# An antibody Fv against an SCP2 domain

The binder covers a largely helical surface of an SCP2 domain-containing protein from Actinomycetota. Phenylalanine, methionine and leucine side chains form a hydrophobic patch there, bordered by charged residues.

Target: MNDTRTIQFRVVMAKNDERVDGPDDADTVATIAKADAAMDPTVAFMRGKLKITGPTGPLFDALSSGRAAEVIARLLAG

Starting design: VH: EVQLVESGGGLVQPGGSLRLSCAASGFTISDYNIHWVRQAPGKGLEWVGALLPLGRKLYNSNLKSRFTISRDTSKNTVYLQMNSLRAEDTAVYYCARTPDNPELLHFAYWGQGTLVTVSS VL: DIQMTQSPSSLSASVGDRVTITCRASESISKYLSWYQQKPGKAPKLLIYNADNLESGVPSRFSGSGSGTDFTLTISSLQPEDFATYYCKQEHSPESTFGQGTKVEIK

Predicted structure:
């Protein structure tokens, strides 16, 4: 049984400047500041730097699969 | 005052199972990274796994299939379920917590440990 | 997984000696390294975090240095209570790893 819940990632580059991947109506939103975005996202989560709203499952799946790292790296690179 | 107390160690035969407890006081376990670390007799320290806020679990990749971490927030207790135990799992098992500052991941608080002996 | 190699594995020293223990990481861990002291039958005790920050209550004769792959713990003047085993640990990756330990014994 697949989880159909969606996730949006945000990298905050500056005040009022965010780079975003995923639907604006996503069930889960994960947010990280530019300064922390090169860090392993699991370590960022452990350090309280990767913030989450909504259900945890989509984020934890993305961390385990490596998708979170790929998306955040792409957003950081621009 | 922050305290961690491990329990549930004992003698178990190879292939058996055992559940260890880490009872926490002075803080709420769901707010912190809680780690399990083991030490075989006369040997060094080995990281076993962690329970992170929001229920995220991490495991030593060599142990993942046999060990699982869980919690009971009503008892403020973290558990380590160990299955298919082997002689090399004989060790003192510690739980540890990171500091109050969430940005820091070193182990500031440790329990006293509980001994698991896997022997025929 | 990041391997941590301590040197030496053991040493003998006298009270008053300067003791240096090294820890080498298999890849850069920035400054995300902590040092622990462990006496027989006891849990480890934190000494140093972020490579060079002294934990509150730890005597000032302990110091740490390094970044990247090479790290050092120094005891400037060894005291009787310092005979113990010392471990480094990296927390740069999700799976923490410890060095194999350095036993400091009375000469």
């Amino acid at each position: 049984m697949n989880d159909t819940r969606t996730i949006q990632f945000r990298v905050v580059m500056a005040k009022n400047d965010e780079r975003v991947d995923g639907p604006d109506d996503a069930d889960t939103v994960a947010t990280i500041a530019k300064a922390d975005a090169a860090m392993d996202p699991t370590v960022a989560f452990m350090r309280g730097k990767l913030k989450i709203t909504g259900p945890t499952g989509p984020l934890f799946d993305a961390l385990s699969s490596g998708r979170a790292a790929e998306v955040i790296a792409r957003l950081l690179a621009g | 005052e922050v305290q961690l107390v491990e329990s549930g160690g004992g003698l178990v035969q190879p292939g058996g199972s055992l559940r260890l407890s880490c009872a926490a006081s002075g803080f709420t376990i769901s707010d912190y990274n809680i780690h399990w670390v083991r030490q075989a007799p006369g040997k060094g320290l080995e990281w076993v796994g962690a329970l992170l806020p929001l229920g995220r679990k991490l495991y030593n990749s060599n142990l993942k299939s046999r060990f699982t971490i869980s919690r009971d927030t009503s008892k403020n207790t973290v558990y380590l379920q160990m299955n298919s135990l082997r002689a090399e799992d004989t060790a003192v098992y510690y739980c540890a917590r990171t500091p109050d500052n969430p940005e820091l991941l070193h182990f500031a608080y440790w329990g006293q440990g509980t001994l698991v002996t896997v022997s025929s | 997984d990041i391997q941590m190699t301590q040197s030496p594995s053991s040493l003998s020293a006298s009270v008053g000696d300067r003791v240096t223990i090294t820890c080498r990481a298999s890849e850069s861990i920035s400054k995300y390294l902590s040092w622990y002291q462990q006496k027989p039958g006891k849990a480890p005790k934190l000494l140093i975090y972020n490579a060079d920050n002294l934990e509150s209550g730890v005597p000032s004769r302990f110091s740490g240095s390094g970044s990247g792959t090479d790290f050092t713990l120094t005891i400037s003047s060894l005291q009787p209570e310092d005979f113990a085993t010392y471990y480094c640990k990296q927390e740069h990756s999700p799976e923490s790893t410890f060095g194999q330990g350095t036993k400091v014994e009375i000469k």

Every structure here is computed, and every verdict on binding comes from assessing those models, with nothing measured. H: and L: mark the antibody's heavy and light chains, and unprefixed residues belong to the target. Numbering runs sequentially along each chain.

At the start, CDR-H2 lies over F45, M46, F60 and L63, CDR-H3 reaches R47 and K49, and CDR-L3 meets D40, T42 and V43. Each mutant is made from the best design so far and compared with it.

## H:L54I

This replacement is predicted to weaken affinity sharply. H:L54, in CDR-H2, rests against F45 and T56, whereas the mutant cannot be placed reliably on the target. Isoleucine is equally hydrophobic but branches nearer the backbone, so shape probably matters here.

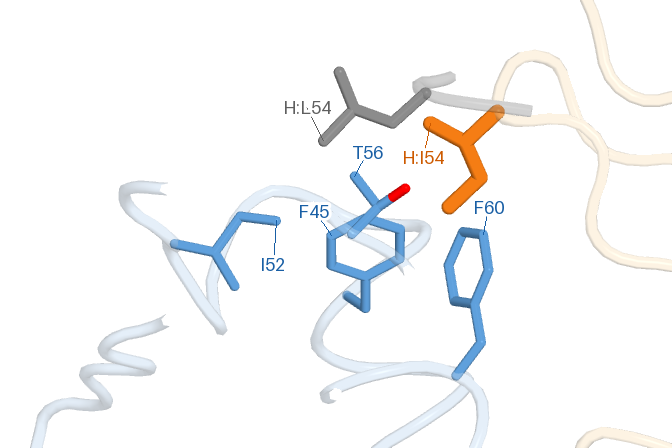
H:L54I near F45, I52, T56 and F60, with the old side chain gray, the new one orange and target residues blue. Each close-up shows one of several predicted models, with close polar atoms joined by dashes; the text counts only contacts that most of the models share.

## H:P53W

Against the starting design, H:P53W is a much weaker binder in the model. The CDR-H2 proline only grazes F45, and tryptophan yields no trustworthy complex. Proline may shape the loop for its two flanking leucines, or the indole may simply be too large.

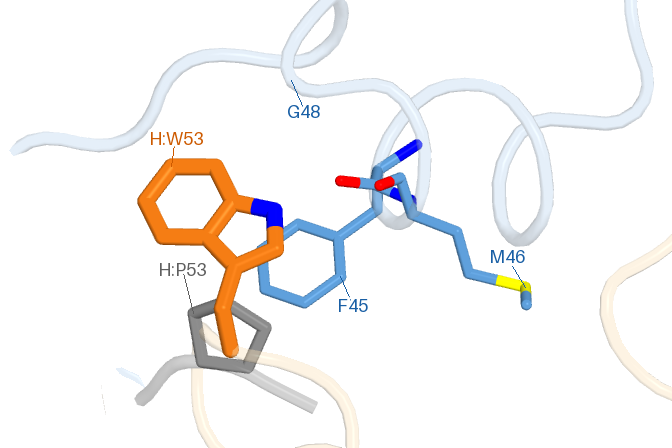
H:P53W laid onto the earlier design's pose, near F45, M46 and G48.

## L:P94N

Asparagine here hurts computed binding badly. L:P94, in CDR-L3, nestles against D40, T42 and V43; with the replacement, the binding mode becomes uncertain. A flexible, polar residue plausibly loses both the ring's fit and its restraint on the backbone.

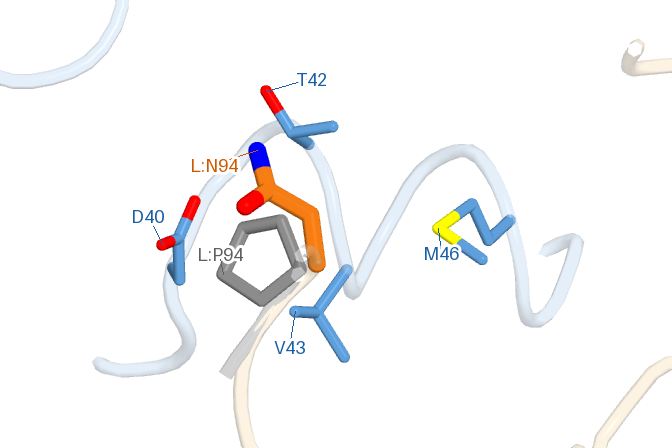
L:P94N beside D40, T42, V43 and M46.

## L:P94T

Predicted affinity falls steeply with threonine. Its methyl group could in principle replace some of proline's contact with T42 and V43, but no dependable pose emerges. The two results at this position suggest that the ring itself matters.

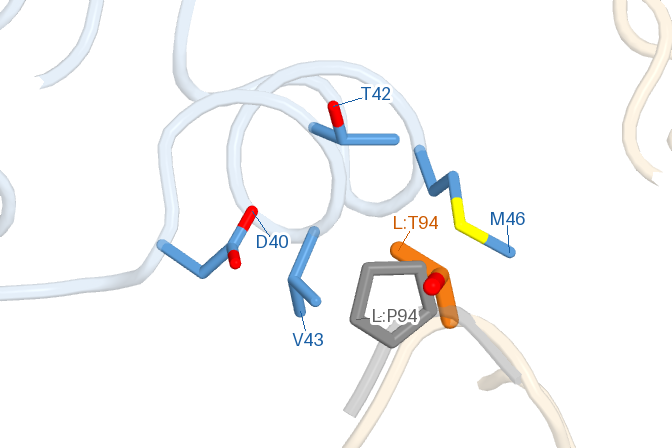
L:P94T beside D40, T42, V43 and M46.

## H:N33Y

This mutant is expected to bind far more weakly than the starting design. H:N33, in CDR-H1, hydrogen-bonds to the backbone of M46, while the tyrosine version has no convincing placement. A long, rigid ring probably cannot present its hydroxyl where the amide sat.

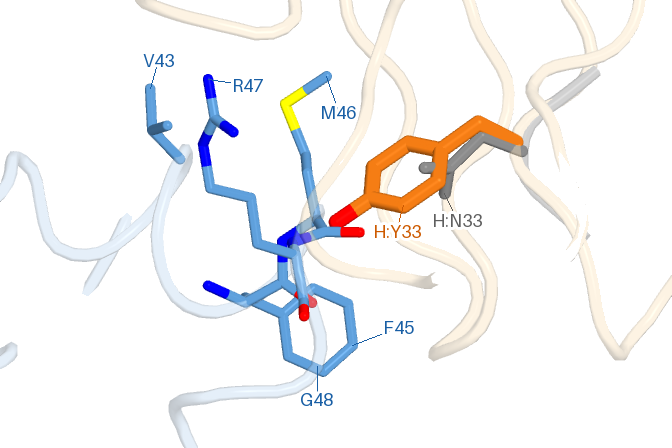
H:N33Y laid onto the earlier design's pose, near F45, M46 and R47.

## H:L52I

Isoleucine at H:52 hurts modelled binding. The original CDR-H2 leucine lies against F45 and M46, and the mutant's position on the target is unresolved. As at H:54, moving the branch point may spoil a close fit.

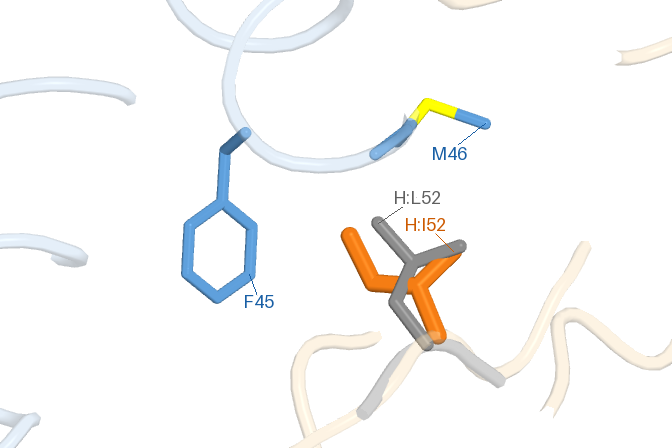
H:L52I next to F45 and M46.

## H:L54D

The prediction for aspartate is a large loss of affinity. Leucine's contacts with F45 and T56 give way to an uncertain complex. Burying a carboxylate against a phenyl ring would cost hydration and offer little in return.

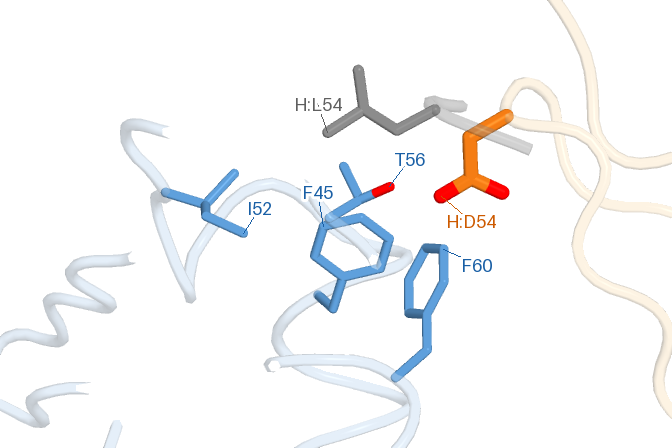
H:L54D near F45, I52, T56 and F60.

## H:L105E

H:L105E is computed to be a much weaker binder than the starting design. This CDR-H3 leucine leans on M46 and R47. Glutamate might seem a natural partner for arginine, yet no credible pose results, suggesting that the site needs nonpolar cover for methionine and the arginine stem.

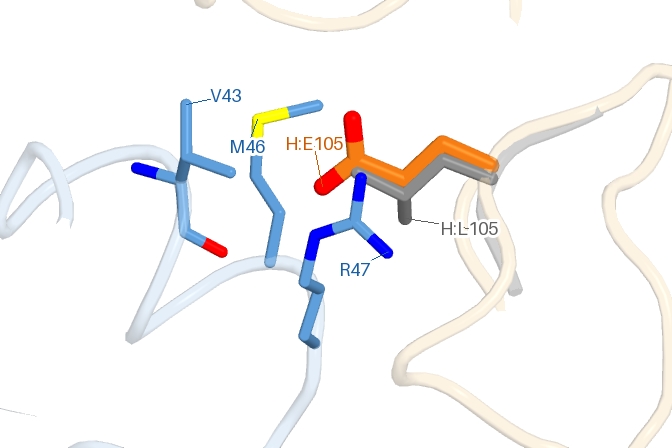
H:L105E laid onto the earlier design's pose, near V43, M46 and R47.

## H:R56F

Phenylalanine helps predicted binding greatly. In CDR-H2, H:R56 lies along F45, F60 and L63 and hydrogen-bonds to S64. H:F56 keeps F60 and L63 and gains T42, giving up the F45 contact and the hydrogen bond. An uncharged aromatic ring probably suits this hydrophobic patch well enough to outweigh those losses. The replacement is carried forward.

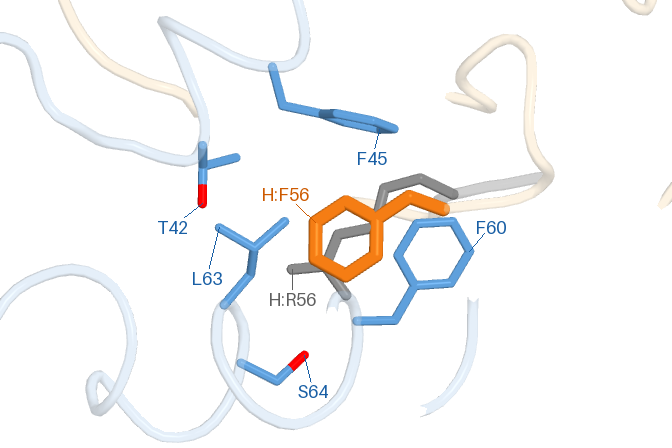
H:R56F among T42, F45, F60, L63 and S64.

## L:E95Q

Removing this charge leaves modelled affinity essentially as it is. Neither glutamate nor glutamine at this CDR-L3 position makes lasting contact with the target, which likely explains the indifference. L:E95 stays.

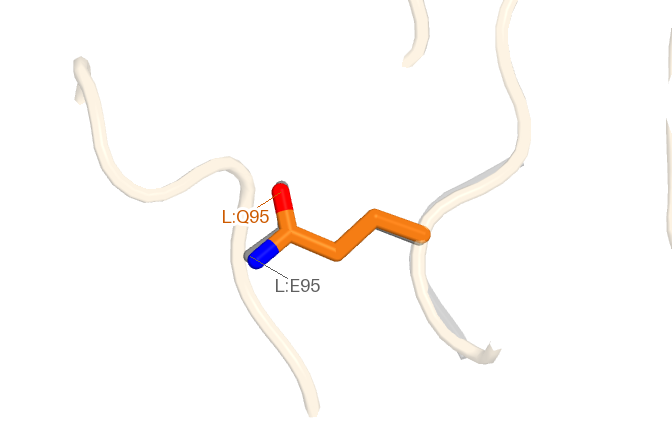
L:E95Q, with no target residue close enough to be drawn.

## H:L52F

Set against the best design so far, this mutant is a weaker predicted binder. Leucine touches both F45 and M46, but phenylalanine touches only M46. Although H:F56 picks up F45, H:N33 loses its hydrogen bond to M46. With isoleucine also unfavorable, the site seems to select for leucine's shape.

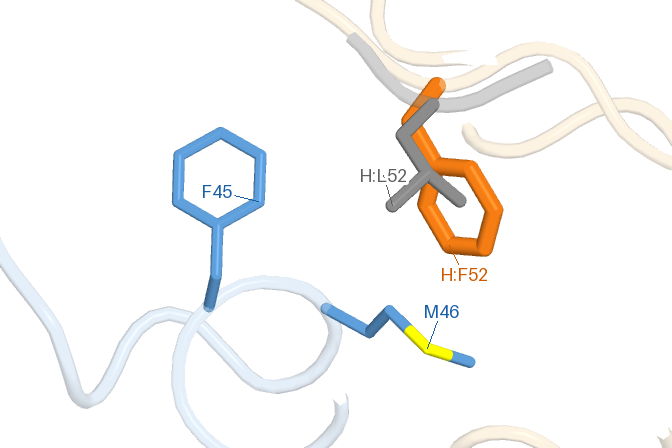
H:L52F next to F45 and M46.

## H:E103W

Tryptophan does severe harm to computed binding. H:E103, in CDR-H3, makes a backbone hydrogen bond to R47 and both lies against K49 and forms a salt bridge with it. H:W103 holds no persistent contact, the binder shifts, and the H:N33 hydrogen bond disappears. Bulk, lost charge or both could be responsible.

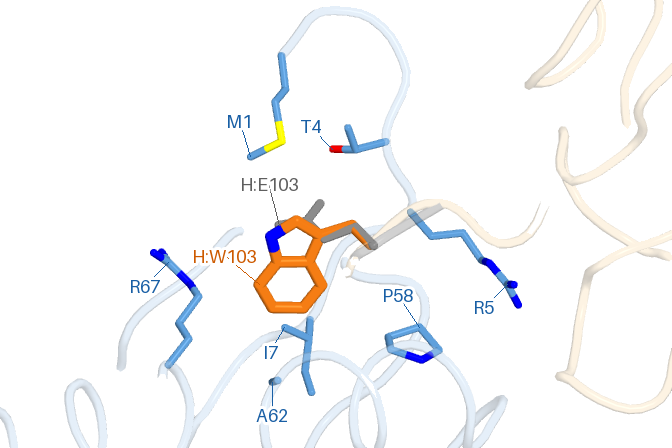
H:E103W with the old binder laid onto the new pose, near target residues including M1, R5, P58 and R67.

## H:L54D in the H:R56F background

Aspartate again lowers expected affinity sharply. This time there is a pose to inspect: H:D54 retains F45 and T56 and even reaches F60, while H:N33 loses its bond to M46. Touching more residues evidently need not help, presumably because the charge sits in hydrophobic surroundings.

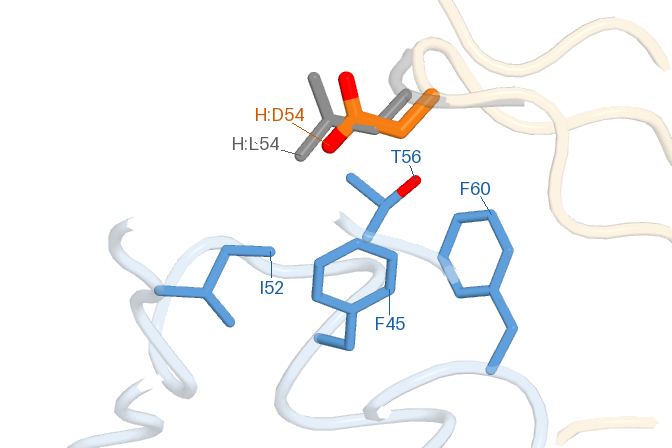
H:L54D in the H:R56F background, near F45, I52, T56 and F60.

## H:P102Q

H:P102Q is modelled as roughly equivalent to the best design so far. Both side chains merely brush M46, R47 and G48, so this CDR-H3 proline appears less important than H:P53 or L:P94. The replacement is not kept.

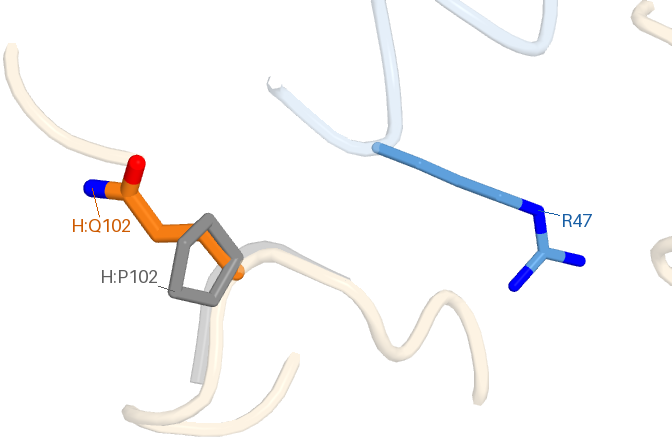
H:P102Q near R47.

## H:L104Y

Tyrosine neither helps nor hurts predicted binding appreciably, and is not adopted. The CDR-H3 leucine skims R47, while tyrosine makes no stable contact. Neighboring H:E103 also loses its packing and salt bridge with K49, which suggests that this ion pair alone contributes little.

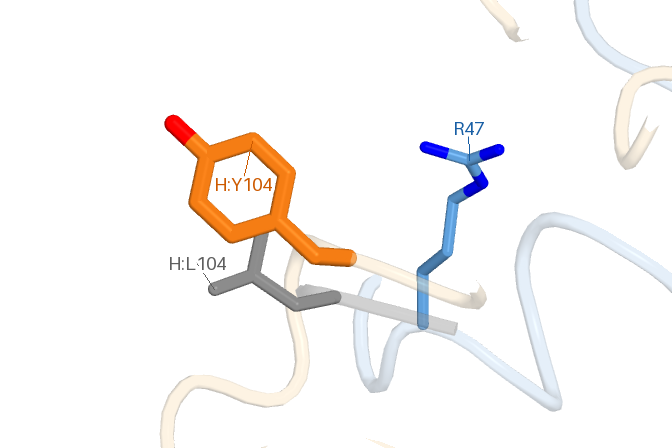
H:L104Y near R47.

## H:N33Q

Glutamine improves computed affinity. It preserves the hydrogen bond to the M46 backbone, while H:F56 trades its T42 contact for F45. One extra methylene may let the amide bond comfortably as CDR-H2 settles onto the patch, something tyrosine apparently cannot do, though the contacts do not establish this. H:N33Q is carried forward alongside H:R56F.

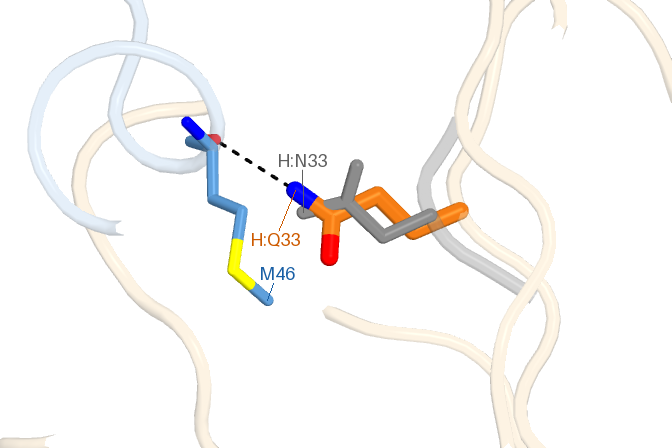
H:N33Q beside M46.

## H:L104D

In the model, this mutant binds about as well as the best design so far. Aspartate, like leucine, makes only glancing contact with R47 and forms no salt bridge. The position seems peripheral, and leucine is retained.

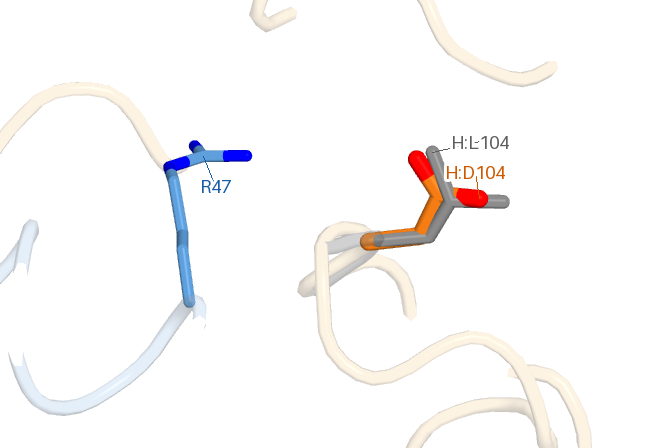
H:L104D near R47.

## What this target wants from a binder

The best design overall is H:N33Q+H:R56F, predicted to bind far better than the start and modelled with a confident interface.

Its sequence: VH: EVQLVESGGGLVQPGGSLRLSCAASGFTISDYQIHWVRQAPGKGLEWVGALLPLGFKLYNSNLKSRFTISRDTSKNTVYLQMNSLRAEDTAVYYCARTPDNPELLHFAYWGQGTLVTVSS VL: DIQMTQSPSSLSASVGDRVTITCRASESISKYLSWYQQKPGKAPKLLIYNADNLESGVPSRFSGSGSGTDFTLTISSLQPEDFATYYCKQEHSPESTFGQGTKVEIK

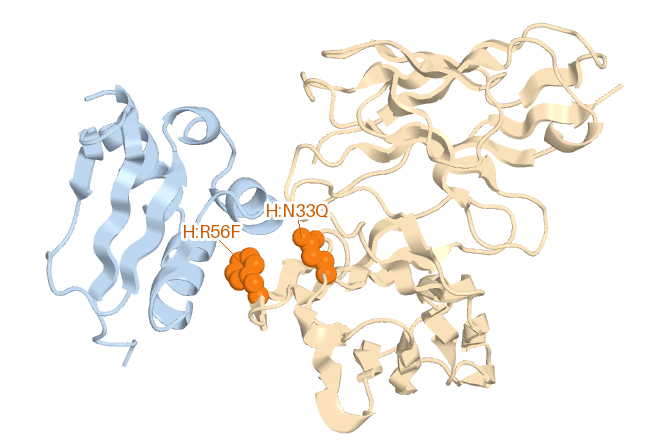
The whole final complex, with the target pale blue, the binder pale orange and side chains that differ from the start as orange spheres.

The predictions favor well-fitted nonpolar cover for the target's helical patch: phenylalanine at H:56 against F45, F60 and L63, and leucine at H:52, H:54 and H:105 against F45, M46, T56 and R47. They favor an amide at H:33, preferably glutamine, bonding to the M46 backbone, and proline at H:53 and L:94. Glutamate is preferred to tryptophan at H:103, although its salt bridge seems dispensable. H:L58, L:Y32 and L:E91 also contact the target but remain untested.

The models argue against acidic residues at H:54 and H:105, isoleucine at H:52 and H:54, and large rings at H:33, H:52, H:53 and H:103. H:102, H:104 and L:95 tolerate the replacements tried but offer no predicted gain.